# Designing a minibinder against a GyrI-like protein

The target is a GyrI-like domain-containing protein from Microbacterium.

Target sequence: MAELLIGRRDQLREQLDADARRLRSVEARLRTIEKENPVNTFTETPLPQLRLVQLSARIEEMSEIEEEIGGMFGRVNALIDAAGVDRVGPGIATYTTDGDGMVAAAAEQIGAAPVPAGLDAAVVPPQQRALTTRYVGDDLSGIQQAWQALVAEVEARGLVPQGTCREVYERTPFDGPAGGWVVDLQQPVA

Starting binder: NNDDEEGWLVMMFGRFETPDGLEYYFKARSRDGRLRVTVKRRPPGEKKWETLNFDDADEFERFVEENFTEEQAELIIAIARAIERAR

Predicted starting complex, target first:
């Protein structure tokens, strides 16, 4: 009797040890899979009307977009600060087809405050449908790939791109010590 | 030339790594199912661009298949087809 019970205890201990090792191995593999295969989530949603204060520029070269937008955001934010106005939401970049080119705008939301001198007021119309994805990164170096994936998904779903694209900067490195970017990418579709 | 005045949809996209190490950028334009693509490419660090123009989607797709990995080509072609259908 006692020898049988000792044997069962030893078998159970070995089984628990094996299961613990297997569990740690599965957890390690899951962490590896998550790092190697980040999940892009694409969501259809309507987009609200935006009321913006902004600067804009015609863009001829893709290689120039980041510098142009960054420079415009710097100037927009300097003019808002000089006017003593508070933001009421995230910064937004917009991209609109214009003839054979593209107009990029760097924009901020200031609610009902008067438009600061040197900035333009803009209204971006609401959209009934957009395909959206979220970009997360330590810098903006991957944001073009996120746009490419979004537009490829538009094609895969048989949707038709249209309207003004939006980048909504939900978090920037300047928001706190966490550092990093969270950007909602939004492609209106029909 | 007045083609540009009638509201093409335009999308710019890049930057692609290729087996030959060239940096690529694309400007795809579409109106009424007609696709035009301008490709700009250069070795990294060079100032001067080589420019290629495609007025035919099949010609563009063959170019892409010849110069990019299979996975890159599928992505570029999917984006171009989305632009071609755009309104």

Every structure and binding effect described here is predicted by computation, not measured.

## The binder's second helix and first strand

We begin with K40A+I79M+A82S, and the result is a large predicted loss. In the starting design, our first reference, binder K40 forms a salt bridge with target E61, while the helix rests I79 against target Q148 and V151, and A82 against E155. The variant cannot be placed reliably, so we cannot tell which change matters.

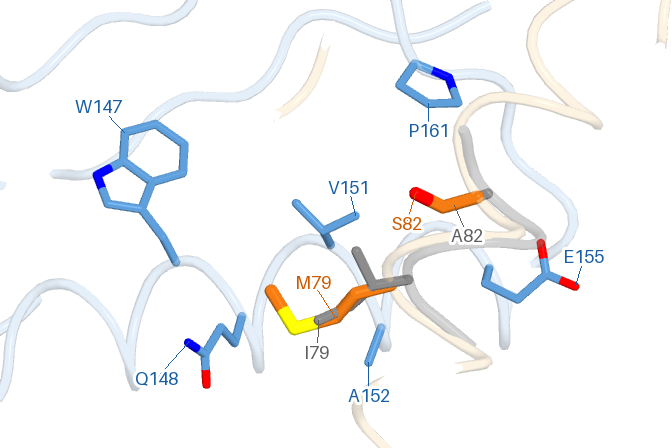
I79M+A82S laid onto the reference pose near target Q148, V151 and E155, with old side chains gray, new ones orange and target residues blue. In every panel, a dashed line is a polar contact in that particular model; the discussion ignores those that don't recur across predictions.

Round two, D4L+R85Q, is predicted to diminish binding sharply. Binder R85 pairs with target E155 and hydrogen-bonds to the L159 backbone, whereas the shorter, neutral glutamine only grazes E155 and V160. Binder L4 merely brushes target T97. Losing arginine's charge and reach is the likely cost.

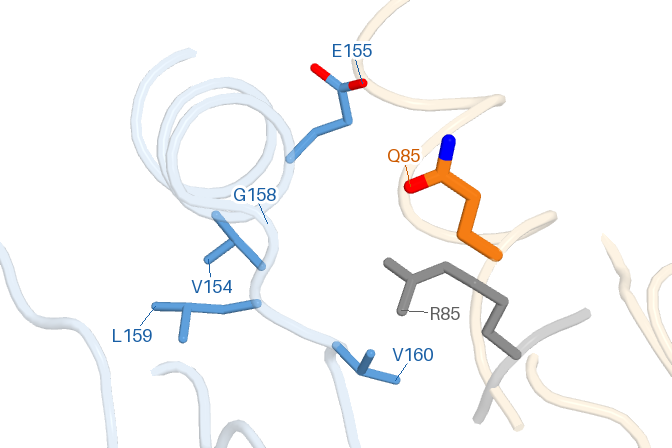
R85Q beside target E155, L159 and V160.

Next, D4N+M11W+G14Q+K40S gives a far poorer predicted binder. In the reference, M11 meets target V151, the G14 backbone bonds to target Q148, and K40 pairs with target E61. Added bulk might crowd the strand, but there is no dependable pose to check.

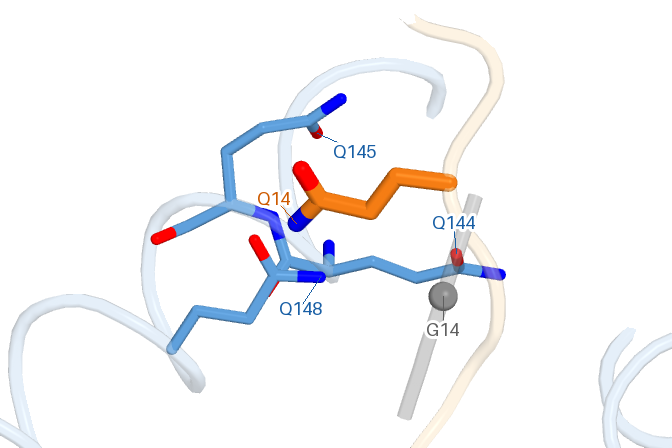
G14Q overlaid on the reference pose, near target Q144, Q145 and Q148.

With W8Q+V10S+F16T, the modelled interface deteriorates badly. Binder V10 normally lies against target T97, D100 and G101, with W8 nearby, and F16 rests on target Q148. All become smaller and more polar, which plausibly weakens packing, though the variant's position is uncertain.

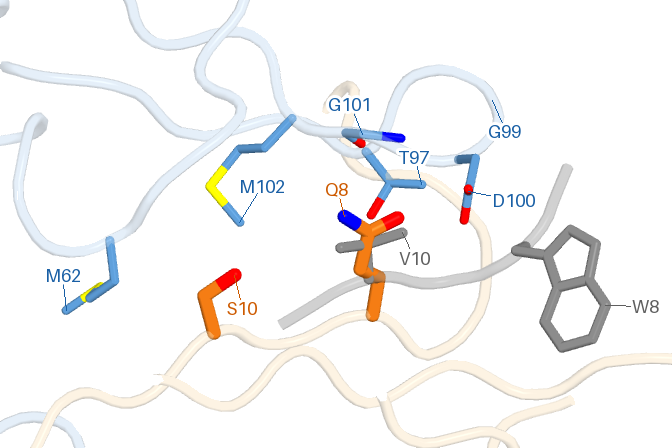
W8Q+V10S on the reference pose, beside target T97, G99, D100 and G101.

Round five, M11F+K40N, is predicted to boost binding. Binder F11 keeps methionine's contact with target V151, and a rigid ring may suit that nonpolar spot. N40 gives up the salt bridge to target E61, while binder M12 gains contact with E61 and K27 bonds to the target's E60 backbone. We cannot divide the credit, and both substitutions enter the new reference.

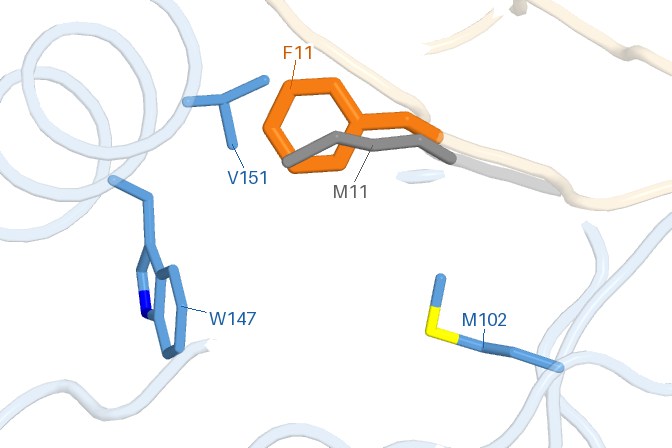
M11F among target M102, W147 and V151.

V10L+F11H+R85W is predicted to be very harmful. It alters the binder's valine beside target T97, puts a more polar ring where F11 meets target V151, and removes the charge facing target E155. No trustworthy pose emerges to distinguish these possible causes.

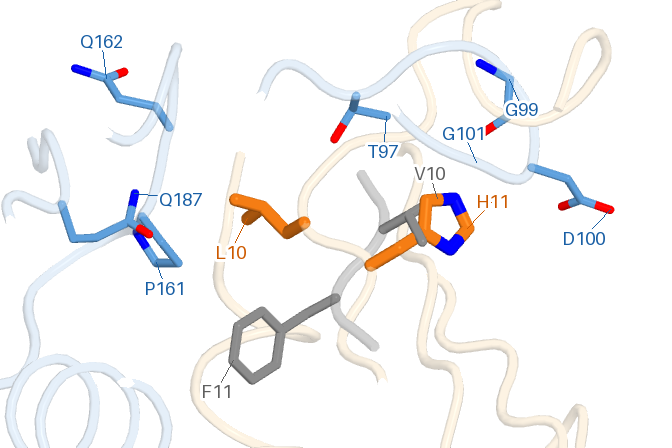
V10L+F11H superimposed on the reference pose, near target T97, D100 and P161.

## Around the target's P161 loop

Round seven, R85N+R87H, brings a large predicted loss. Binder N85 still hydrogen-bonds to target E155, but the salt bridge and the bond to the L159 backbone are gone. H87 stays on target V160, yet loses the backbone bond to P161. As in round two, a short amide seems a poor replacement for R85, although neither round changes it alone.

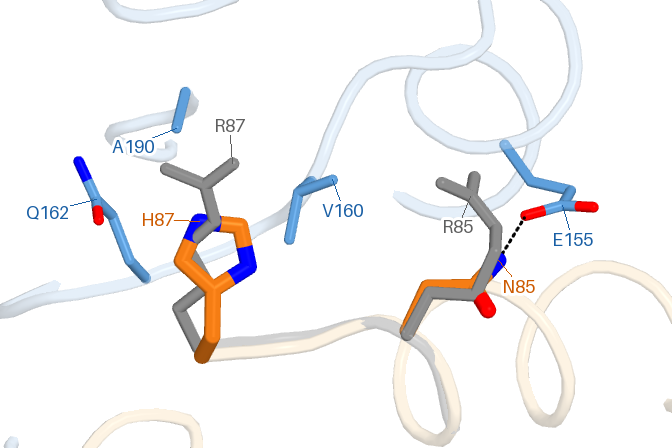
R85N+R87H near target E155, V160 and Q162, with the old binder laid onto the new pose.

E5N+L9K+V10M+F11W is predicted to be harmless, with no real gain, so the reference stays. Binder M10 loses the backbone bond to target T97, and W11 leaves target V151 for T97, P161 and Q162. Meanwhile, binder K9 settles on T97, N5 touches target D100, and W8 forms a backbone bond with D100. The new contacts appear to offset those lost.

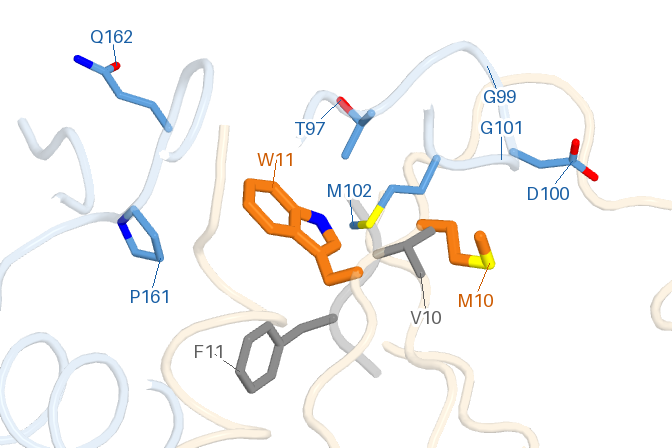
V10M+F11W with target T97, G101, P161 and Q162.

For E5D+G14F+A78L+I79G, the modelled interface deteriorates severely. In the reference, A78 sits against target A152 and E155, I79 covers target Q148 and V151, and G14 bonds to Q148. Glycine at 79 removes a packing side chain and tends to destabilize helices, while positions 14 and 78 may lack room. Without a reliable pose, these remain inferences.

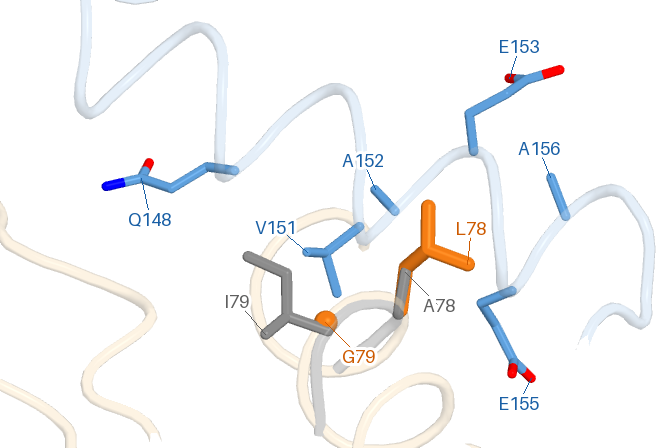
A78L+I79G placed on the reference pose, facing target Q148, V151, A152 and E155.

Round ten, L9P+F16W+A86G+R87Y, yields a much poorer predicted binder. The reference uses A86 and R87 to hold target P161 and V160, and F16 to touch target Q148. The variant has no convincing placement. Proline lacks a backbone NH and could disturb the first strand, while glycine could loosen the binder's tail.

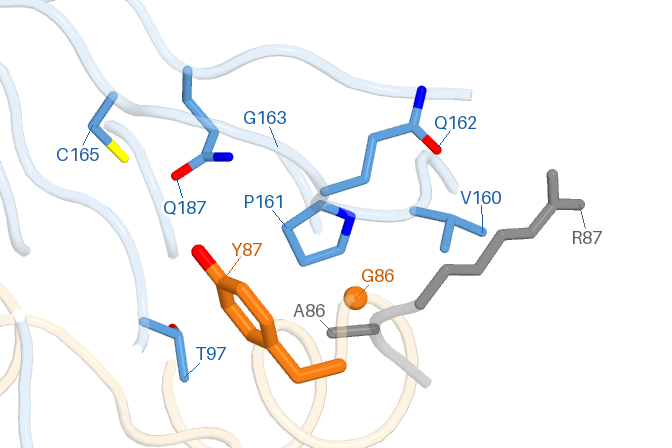
A86G+R87Y overlaid on the reference pose, near target V160, P161 and Q162.

Now take D3K+E5N+L9F, a predicted gain. Binder L9 only skims target T97 and P161, but F9 lies against P161 and Q162, and binder W8 gains contact with target D100. Aromatic rings often stack well on proline, which offers an explanation. K3 and N5 make no lasting contact, though removing acids near an acidic target loop could also help. This becomes the reference.

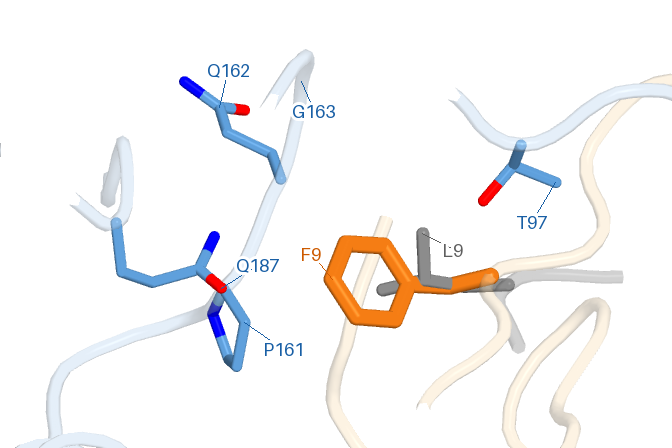
L9F beside target T97, P161 and Q162.

W8T+F9Q+V10T+I79M is predicted to diminish binding greatly. It removes the binder's rings from target G99 and D100 and from P161 and Q162, makes position 10 more polar, and replaces the isoleucine on target V151. The pose is unresolved, but as in round four, reducing this stretch's nonpolar surface is a plausible cause.

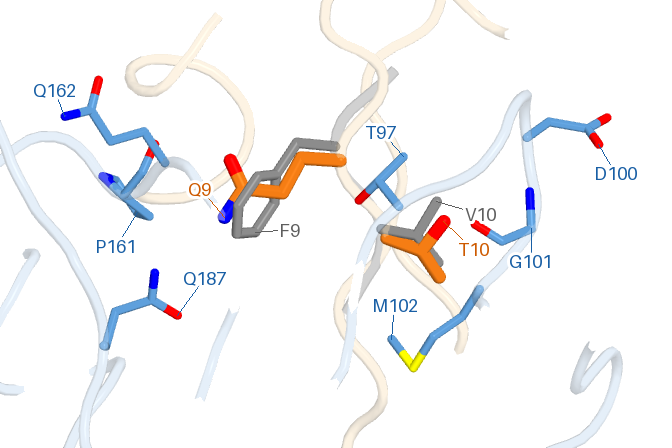
F9Q+V10T on the reference pose, near target T97, D100, P161 and Q162.

## The binder's sheet and the target's acidic loops

Round thirteen, G14N+R29W+A86M, is a large predicted loss. Binder N14 loses the backbone bond to target Q148, and W29 touches target D100 without arginine's salt bridge. Although M86 reaches target P161 and Q162, the binder shifts, F9 loses those same partners, and F11 leaves target V151. Methionine may be competing with F9 for space.

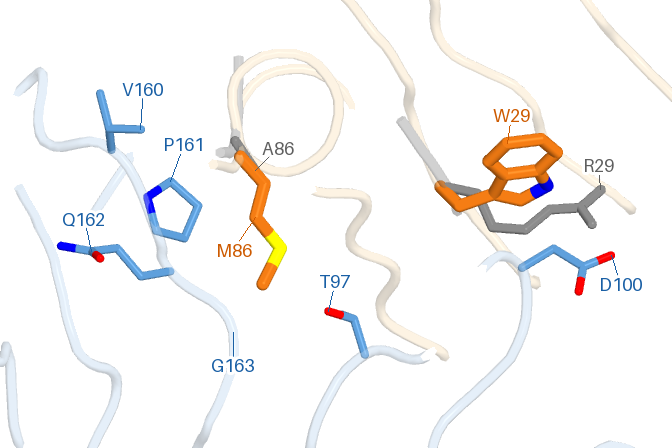
R29W+A86M near target D100, P161 and Q162, with the old binder superimposed on the new pose.

F9L+K27N is predicted to be strongly harmful. Binder L9 contacts target T97 in place of P161 and Q162. K27 offers a salt bridge to target E60 and a bond to the D100 backbone, whereas N27 hardly reaches E60. Binder F11 also loses target V151. Either substitution could be responsible.

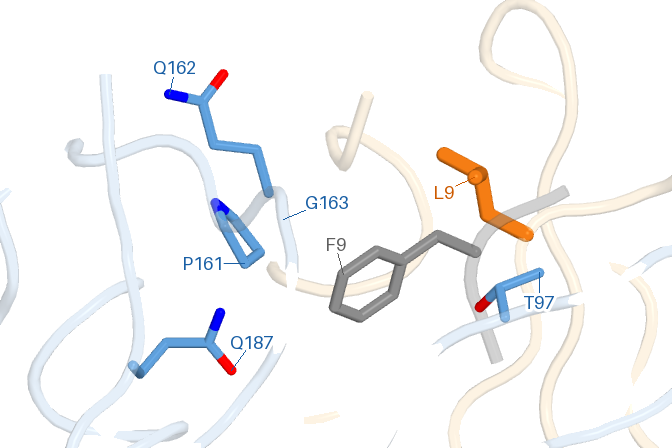
F9L with target T97, P161 and Q162.

With R15I+Y25E+R29K+N40K, the modelled interface improves, and we have a new reference. Binder K40 restores the salt bridge to target E61, and K29 preserves the one to target D100. E25 still meets target M62, and I15, like arginine before it, only brushes target Q148. The restored charge pair is an appealing explanation, but it is not isolated, and round five gained while losing it.

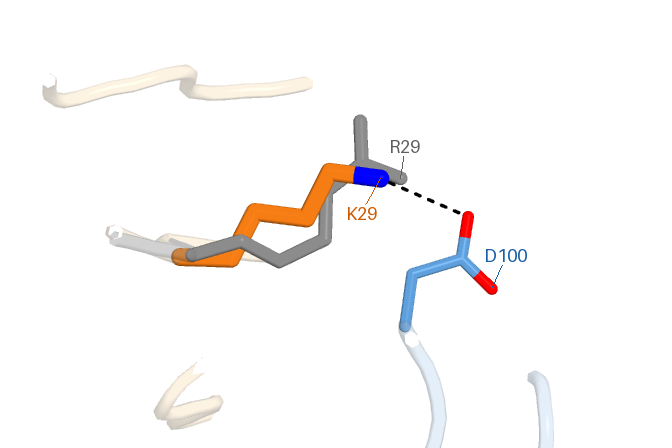
R29K next to target D100.

Round sixteen, N2R+M12F+A28I+R41E, gives a poorer predicted binder. Binder F12 adds target E60 and I65 to methionine's contacts, and R2 bonds to target T97, while I28 and E41 have no stable target partners. However, binder K27 loses its salt bridge to E60. The ring may disturb that pairing, or the other substitutions may affect the fold. We keep the reference.

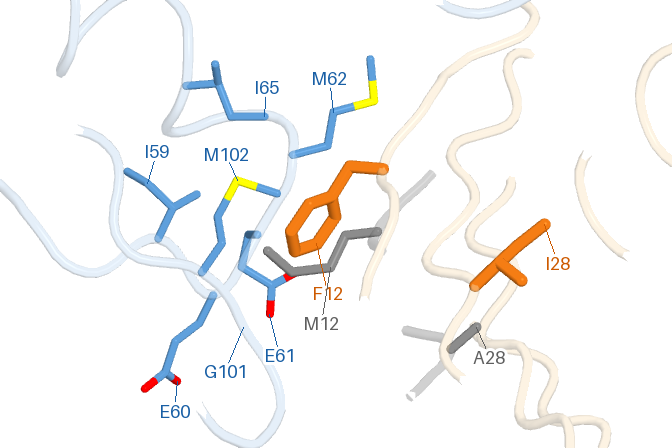
M12F+A28I near target E60, E61, M62, I65 and M102.

## The interface as a whole

The best design comes from round fifteen and is a far better predicted binder than the start, with a confidently modelled interface. It carries D3K+E5N+L9F+M11F+R15I+Y25E+R29K, and position 40 is back to lysine.

Final binder: NNKDNEGWFVFMFGIFETPDGLEYEFKAKSRDGRLRVTVKRRPPGEKKWETLNFDDADEFERFVEENFTEEQAELIIAIARAIERAR

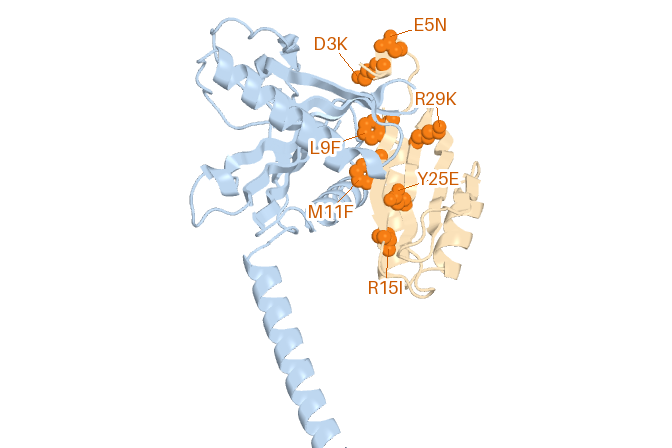
The final complex, with the target pale blue, the binder pale orange and side chains that differ from the start as orange spheres.

So what does this target want? The predictions favor a largely nonpolar stretch along the binder's first strand: W8 and V10 beside the target's D100 loop, an aromatic F9 on target P161 and Q162, F11 on target W147 and V151, and a flexible M12 near target M62. Binder G14 adds a backbone bond to target Q148.

Around that core, they favor long, positive binder side chains facing target acids: K27 with E60, lysine or arginine at 29 with D100, and R85 with E155. The pairing of binder K40 with target E61 appears more dispensable. The binder's helix supplies a nonpolar I79 against target V151, flanked by small alanines at 78 and 82, and R87 holds the target's P161 loop.

The predictions argue against making binder positions 8 to 10 broadly small and polar, removing the charge at 27 or 85, or enlarging G14. Because every round combines substitutions, these are patterns across designs, and no single residue's contribution is established.